Questions and Answers on a Minibinder for a DUF1851 Domain-Containing Protein

How does a small protein hold a surface that is greasy in one place and strongly acidic in the next? Nonpolar side chains gain by burying themselves against nonpolar neighbors, but a charged group buried there without a partner pays a cost. Acidic side chains favor positive partners, yet a positive group placed near another positive group is repelled. A binder for such a surface has to match its chemistry position by position.

The target is a DUF1851 domain-containing protein from Rhodobacterales, and the binder is a 74-residue minibinder. Every verdict on binding below comes from a computed prediction, and the structures are models too; nothing here is measured.

Target sequence: MKFFFKKKERKEADTAILDGAYQLHREEDIARFTRCVEDVFPERAQQFRCFGADWMGRQFATDHKRVVNGEPEVALLDPATKEIFEIPCSYTAFHEIELVQYPEETVDHTKFKSWLSSGGRRPRYGECVSHTVPLCLGGKDVFSNFEIADLEVSWSISGQIFAQIRGLPAGTPINKVDISKD

Starting binder sequence: MLYINNDGALSARNLRKIRALLMKIRYRSKDSDVTKEDLKKLYKEIIKKYESAKNEEEVQELIKDLEEIVKKFE

Modelled complex:
Amino acid sequence: MKFFFKKKERKEADTAILDGAYQLHREEDIARFTRCVEDVFPERAQQFRCFGADWMGRQFATDHKRVVNGEPEVALLDPATKEIFEIPCSYTAFHEIELVQYPEETVDHTKFKSWLSSGGRRPRYGECVSHTVPLCLGGKDVFSNFEIADLEVSWSISGQIFAQIRGLPAGTPINKVDISKD
Amino acid sequence: MLYINNDGALSARNLRKIRALLMKIRYRSKDSDVTKEDLKKLYKEIIKKYESAKNEEEVQELIKDLEEIVKKFE
């Protein structure tokens, strides 16, 4: 599994890994996908450099606040839950070991295969599966609540929802969510 | 009308957290007496407990147990 490192200029198919469960960000897109994370986590500005995403729009980044032996470790950032998880490995170990040997832990690979078997479409580069009704608003993590979305749009919508519900208790009715459409 | 409901988000967060803790144990237990077979057994037991958990309290207890194991390798 070392084909990630052959050429820097790649077609759409060359960014897809594990049958489309994971995709590398093209170098020209890293800044704008990283900005998606910084907009959701403004207190973490300049901490992350997003290098890839899985089929549900979770992004993987080098974490420049956790440097071990001169190399930043990896973070997993989940837009559906607004959570950050530390992965104690390097960029290289993530791609050469973690994705290859532990695809269930990294990209929820069994669920991805089940999604495809149910008739779900593979996200294309820059797309992801997201929840039609957000999890934090009572949506279920089931295939009937899945839809293909643009990765940046999915991150933006999730961030705006979390900002508007921050500090509100469970059971609070939400009859209007103000989403910026530009 | 929608309501703030954290059940789905909490469930997704709990599984991801369990997987992250298991990964931390694997990395921090390198060069210890813990074998790869010990880690495989742990992984299987934890996932089985997660899948059979009947409520949030049982899941949180499992997470707490994993957090304590992680601390033993610090």
């Amino acid at each position: 599994m070392k084909f990630f490192f052959k050429k820097k200029e790649r077609k759409e198919a060359d960014t897809a890994i594990l049958d489309g469960a994971y995709q590398l960000h093209r170098e020209e897109d890293i800044a704008r996908f990283t900005r998606c994370v910084e907009d959701v986590f403004p207190e973490r500005a300049q901490q992350f450099r997003c290098f890839g995403a899985d089929w549900m729009g979770r992004q993987f980044a080098t974490d420049h606040k956790r440097v071990v032996n001169g190399e930043p470790e990896v973070a997993l950032l989940d837009p559906a839950t607004k959570e950050i998880f530390e992965i104690p490995c390097s960029y290289t170990a993530f791609h050469e070991i973690e994705l290859v040997q532990y695809p269930e832990e990294t990209v929820d690979h069994t669920k991805f295969k089940s999604w495809l078997s149910s008739g779900g479409r593979r996200p294309r580069y820059g797309e992801c599966v997201s929840h039609t009704v957000p999890l934090c608003l009572g949506g279920k993590d089931v295939f009937s609540n899945f839809e293909i979305a643009d990765l940046e749009v999915s991150w933006s919508i999730s961030g705006q929802i979390f900002a508007q519900i921050r500090g509100l208790p469970a059971g609070t009715p939400i009859n209007k969510v103000d989403i910026s459409k530009d | 009308m929608l309501y703030i409901n954290n059940d789905g988000a909490l469930s997704a967060r709990n599984l991801r957290k369990i997987r992250a803790l298991l990964m931390k144990i694997r990395y921090r237990s390198k060069d210890s007496d813990v074998t790869k077979e010990d880690l495989k057994k742990l992984y299987k037991e934890i996932i089985k407990k997660y899948e059979s958990a009947k409520n949030e309290e049982e899941v949180q207890e499992l997470i707490k147990d994993l957090e304590e194991i992680v601390k033993k390798f610090e």

On the target, Ile165, Leu168, Ala170 and Ile174 form a greasy area, while Glu83, Glu86, Glu98, Glu104, Glu105 and Asp108 supply negative charge around Phe85, Ile87 and Pro88. The starting binder lays a short N-terminal strand along the first area and its first helix across the second. A second helix adds a few contacts at the edge. Each trial changes the baseline, meaning the best design so far, at one binder position.

Trial 1. Problem: Binder Tyr27, in the first helix, rests against target Pro88, Cys89 and Glu98 and also hydrogen-bonds to Glu98. The swap is Y27K. Can a flexible positive chain replace an aromatic ring here? Solution: The swap is expected to hurt binding, so the baseline keeps Tyr27. Lys27 forms a salt bridge with Glu98 and still touches Pro88, but contact with Cys89 is gone. A likely reason is that the new charge pairing does not make up for the lost aromatic surface.

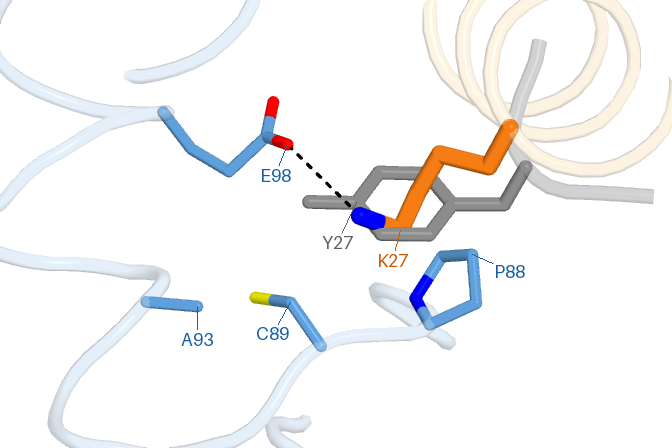
Close-up of Y27K, with the old side chain in gray, the new one in orange and target residues Pro88, Cys89, Ala93 and Glu98 in blue. Only one of the repeated predictions is pictured each time, with dashes for its possible hydrogen bonds; a bond that most other predictions lack is treated as absent in the text.

Trial 2. Problem: Binder Lys36 sits in the second helix and has no steady contact with the target. The swap is K36L. Does a greasy side chain find something to hold at this edge? Solution: The predicted stability of the complex hardly changes, and the baseline stays as it is. Leu36 makes only a faint contact with target Tyr102. With so little touched before or after, a small effect is unsurprising.

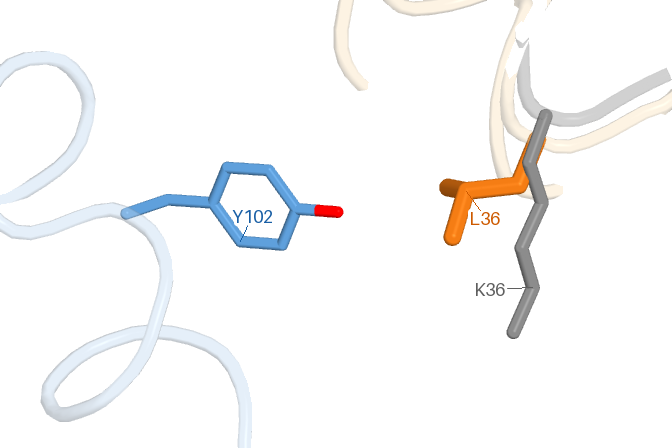
Close-up of K36L, showing the old and new side chains near target Tyr102.

Trial 3. Problem: Binder Ala20, in the first helix, lies against target Phe85. The swap is A20V, which adds a little nonpolar bulk. Is there room for it, and does it pay? Solution: The swap is predicted to stabilize the complex, and Val20 joins the baseline. It still rests on Phe85, while some contacts elsewhere drop out, including a salt bridge from binder Lys24 to target Glu86. The gain probably reflects the larger nonpolar surface offered to the aromatic ring, though the contact list itself shows no new partner.

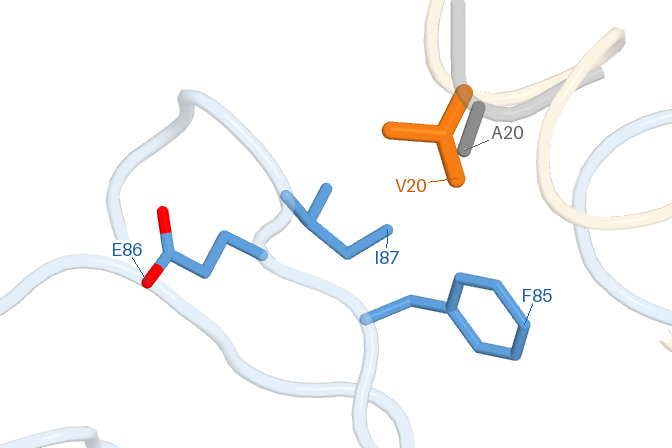
Close-up of A20V, with target residues Phe85, Glu86 and Ile87 drawn.

Trial 4. Problem: Binder Arg19, in the first helix, forms salt bridges with target Glu104 and Asp108 and lies against Glu105. The swap is R19H. How much depends on the full positive charge? Solution: By prediction, the complex is about as stable as before, so Arg19 stays in the baseline. His19 rests against Glu104 and Glu105 but makes neither salt bridge. Histidine is often neutral, so its weaker charge pairing would fit the lost bridges; the contacts do not show what offsets that loss.

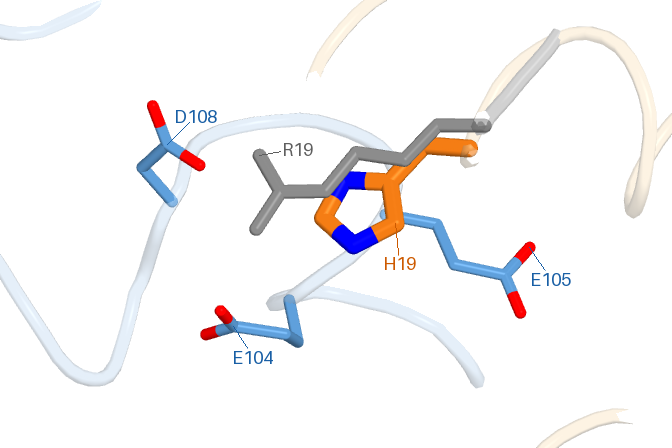
Close-up of R19H, with target residues Glu104, Glu105 and Asp108 drawn.

Trial 5. Problem: Binder Arg13, near the start of the first helix, lies against target Glu83 and forms a salt bridge with it. The swap is R13H. Will a shorter, ring-shaped polar side chain serve as well? Solution: The modelled interaction is neither clearly stronger nor clearly weaker, and the baseline is unchanged. His13 hydrogen-bonds to Glu83 and also touches Phe85. One polar link to the acid seems to stand in for another.

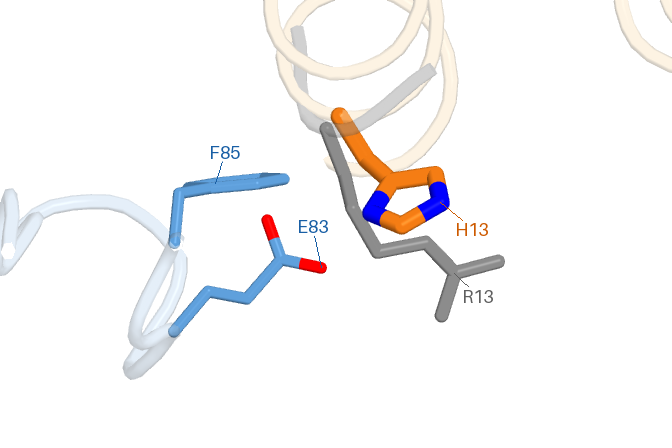
Close-up of R13H, with target residues Glu83 and Phe85 drawn.

Trial 6. Problem: Binder Lys17, in the first helix, makes only light contact with target Phe85. The swap is K17D, which reverses the charge. Does that matter for a residue that touches so little? Solution: It is predicted to destabilize the complex severely, and the baseline keeps Lys17. The model does not place Asp17 reliably, so its contacts cannot be read. The likeliest explanation is charge: a negative side chain is poorly suited to a surface already rich in glutamate and aspartate.

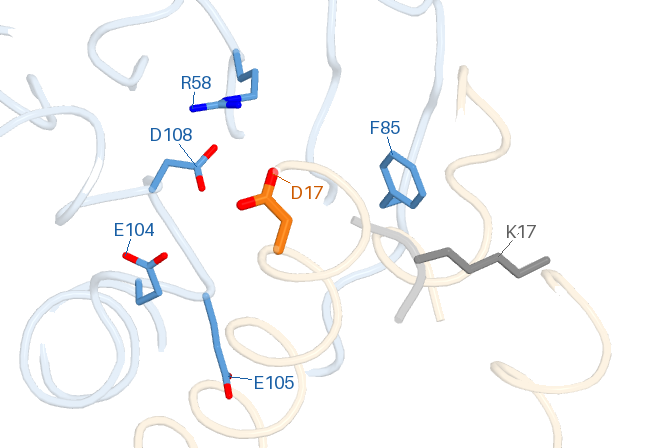
Close-up of K17D, with the variant laid onto the earlier design's pose and target residues Arg58, Phe85, Glu104, Glu105 and Asp108 drawn.

Trial 7. Problem: Binder Arg16, in the first helix, touches target Leu76 and Phe85, and its side chain hydrogen-bonds to the backbone of Glu105. It also sits close to target Arg58, which carries the same charge. The swap is R16N. Is a smaller, neutral side chain a fair exchange? Solution: The modelled interaction gets stronger, and Asn16 enters the baseline. It hydrogen-bonds to target Asp78 and Glu83 and keeps contact with Phe85. Binder Arg19 loses its salt bridges to Glu104 and Asp108, so the rearrangement has costs as well. Relief from the like charge of Arg58 is a plausible source of the gain.

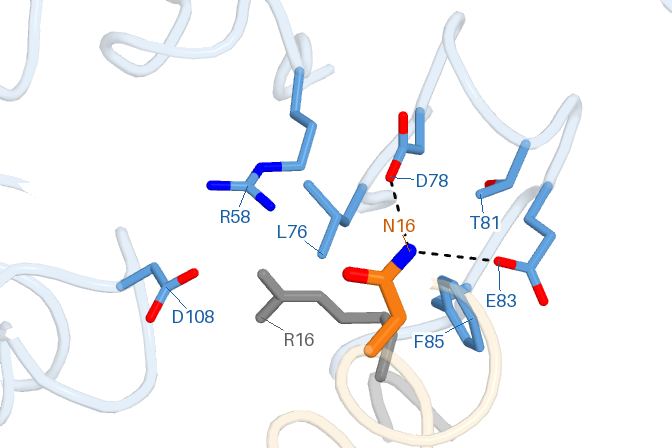
Close-up of R16N, with target residues Arg58, Leu76, Asp78, Thr81, Glu83, Phe85 and Asp108 drawn.

Trial 8. Problem: The baseline has changed since Y27K was first tried. Binder Tyr27 now lies against target Pro88 and Cys89, without the hydrogen bond to Glu98. The swap is Y27K again. Does the new setting alter the answer? Solution: The swap is expected to hurt, this time by a wide margin, and Tyr27 remains. Lys27 gains a salt bridge with Glu98 and a hydrogen bond to the backbone of Pro88, yet it no longer touches Cys89. As before, added polar links seem a poor substitute for aromatic contact.

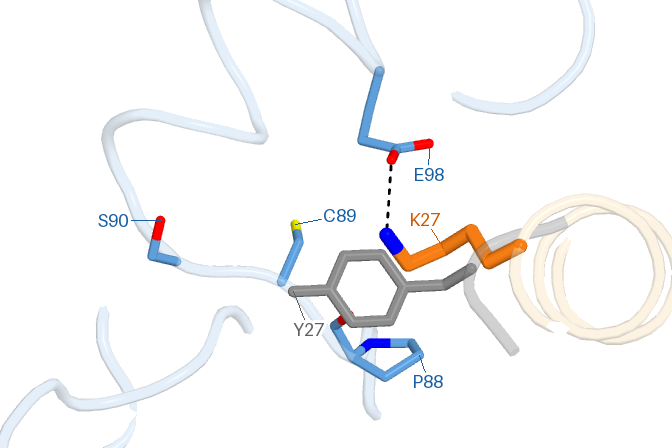
Close-up of Y27K in the later baseline, with target residues Pro88, Cys89, Ser90 and Glu98 drawn.

Trial 9. Problem: Binder Leu15, in the first helix, only grazes target Asp108. The swap is L15K. Can a positive charge make more of an acidic neighbor? Solution: Binding is predicted to weaken, and the baseline retains Leu15. Lys15 does form a salt bridge, with target Asp141, but it also comes close to target Lys111. Repulsion between the two lysines may cancel the benefit of the bridge.

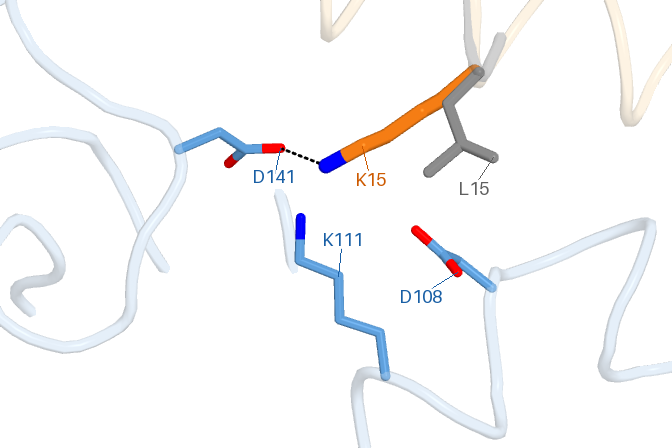
Close-up of L15K, with target residues Asp108, Lys111 and Asp141 drawn.

Trial 10. Problem: Binder Ile4, in the N-terminal strand, lies among target Ile165, Leu168, Pro169, Ala170, Thr172 and Ile174. Its backbone also pairs with the backbones of Gly171 and Thr172. The swap is I4K. Can the strand accept a charged side chain here? Solution: The swap is predicted to destabilize the complex strongly, so Ile4 stays. The backbone pairing survives, and the lysine side chain hydrogen-bonds to the backbones of Ile165 and Leu168. Its contacts with Pro169, Ala170 and Ile174, however, disappear. A charged group is probably costly in so greasy a setting.

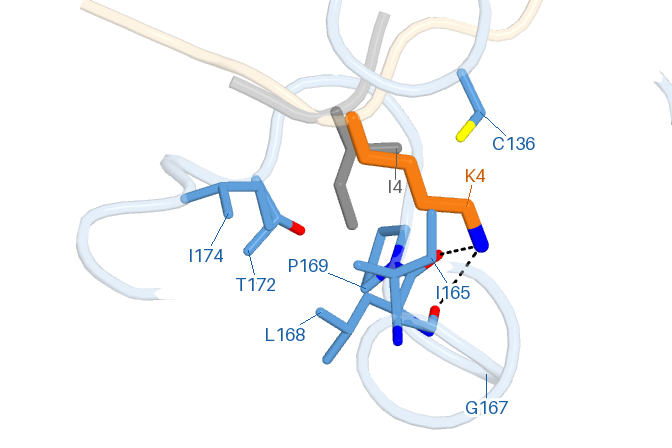
Close-up of I4K, with target residues Cys136, Ile165, Gly167, Leu168, Pro169, Thr172 and Ile174 drawn.

Trial 11. Problem: In the current baseline, binder Arg13 lies against target Thr81 and Glu83, and its side chain hydrogen-bonds to the backbone of Thr81. The swap is R13K, which keeps the positive charge. Are the two basic side chains interchangeable? Solution: The swap is expected to help, and Lys13 becomes part of the baseline. It still touches Thr81 and Glu83 but lacks the hydrogen bond. Positive charge near Glu83 suits both residues, so the contacts do not explain why lysine comes out ahead.

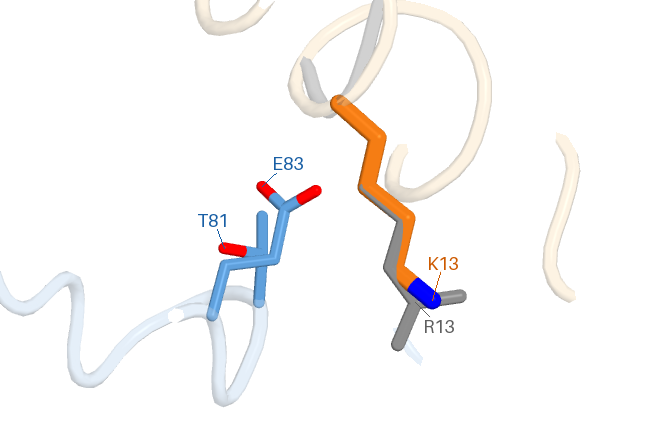
Close-up of R13K, with target residues Thr81 and Glu83 drawn.

Trial 12. Problem: Binder Leu2, in the N-terminal strand, rests on target Leu137 while its backbone pairs with that of Ile174. The swap is L2F. Does a larger nonpolar side chain gain anything? Solution: Little changes in the prediction, and Leu2 is kept. Phe2 holds the same contacts and adds one with target Val133. Both side chains are nonpolar, which fits their similar standing, though the extra contact brings no visible benefit.

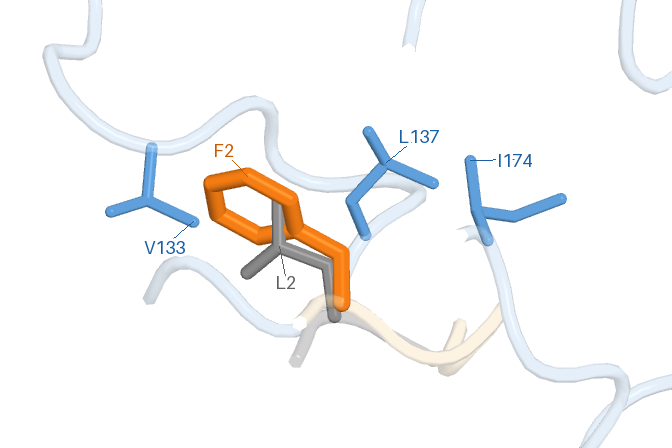
Close-up of L2F, with target residues Val133, Leu137 and Ile174 drawn.

Trial 13. Problem: Binder Met23, in the first helix, touches target Ile87, Glu105 and Thr106. The swap is M23H. Is a polar ring, able to reach nearby acids, a good replacement? Solution: The modelled interaction gets much weaker, and the baseline holds on to Met23. His23 gains a hydrogen bond to Glu98 and still touches Ile87 and Thr106, but contact with Glu105 is lost. Exchanging a flexible, greasy side chain for a more polar one beside Ile87 is a likely cause.

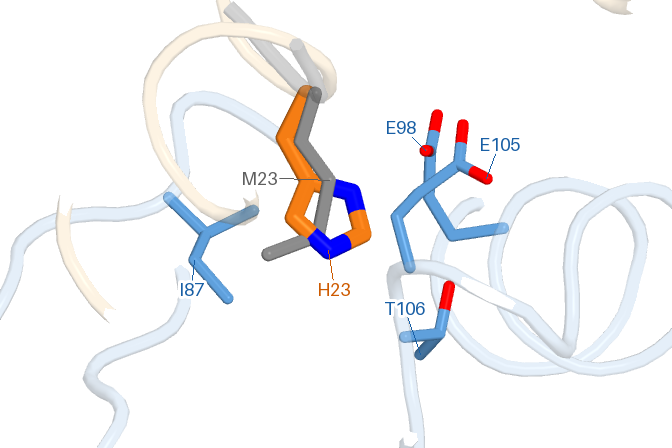
Close-up of M23H, with target residues Ile87, Glu98, Glu105 and Thr106 drawn.

Trial 14. Problem: Binder Lys17 still has only light contact with target Phe85. The swap is K17M, which removes the charge and keeps a long side chain. Would a greasier partner suit the phenylalanine better? Solution: The swap is predicted to destabilize the complex, and Lys17 stays in place. Met17 does rest more firmly on Phe85, so contact alone does not account for the result. Loss of positive charge near the target's acids is one explanation, and it also fits K17D.

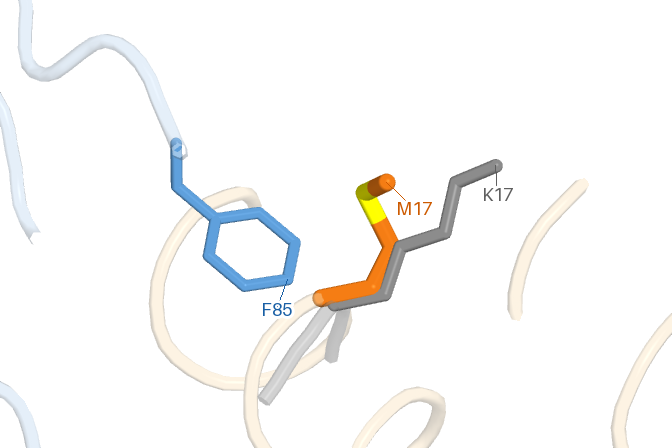
Close-up of K17M, with target residue Phe85 drawn.

Trial 15. Problem: Binder Arg26, in the first helix, forms salt bridges with target Glu98 and Glu105 and lies against Tyr102. The swap is R26W. Can a large aromatic side chain take over by leaning on the tyrosine? Solution: The complex is predicted to be far less stable, and Arg26 is retained. The model gives no dependable position for Trp26. Tryptophan has no charge to offer the two glutamates, which probably accounts for much of the loss.

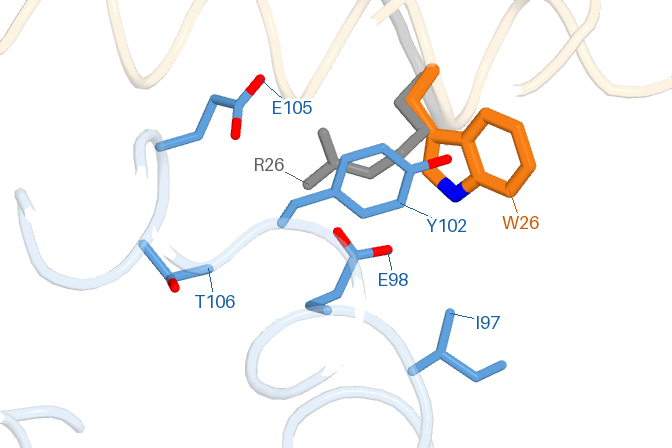
Close-up of R26W, with target residues Ile97, Glu98, Tyr102, Glu105 and Thr106 drawn.

The best design overall is the baseline after R13K, which carries A20V + R16N + R13K. It is predicted to bind far better than the starting design.

Final binder sequence: MLYINNDGALSAKNLNKIRVLLMKIRYRSKDSDVTKEDLKKLYKEIIKKYESAKNEEEVQELIKDLEEIVKKFE

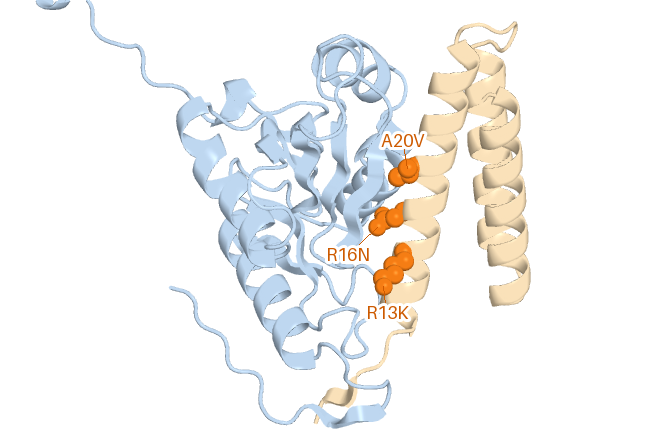
The whole final complex, with the target in pale blue, the binder in pale orange and the side chains that differ from the start as orange spheres.

What does this target want from a binder? The predictions favor a nonpolar strand at the N-terminus. Position 4 needs a greasy side chain among Ile165, Leu168 and Ile174, and a lysine there is best avoided. Position 2 appears to accept either leucine or phenylalanine.

Along the first helix, the predictions favor valine over alanine at position 20, against Phe85, methionine at 23, beside Ile87, and an aromatic tyrosine at 27, against Pro88 and Cys89. Polar replacements at 23 and 27 are expected to hurt even when they gain a link to Glu98.

Charge needs equal care. Arginine at 26 faces Glu98 and Glu105, and lysine at 17 is favored over both aspartate and methionine despite its light contact. Position 13 favors lysine over arginine for reasons the contacts leave open, while position 19 tolerates histidine in place of arginine, at least in the baseline where it was tried. More positive charge is not always better: asparagine is preferred to arginine at 16, near Arg58, and lysine at 15 comes too close to Lys111. The general lesson is to match each side chain to its immediate neighbors, and not to count a new hydrogen bond or salt bridge as a gain until what it replaces has been weighed.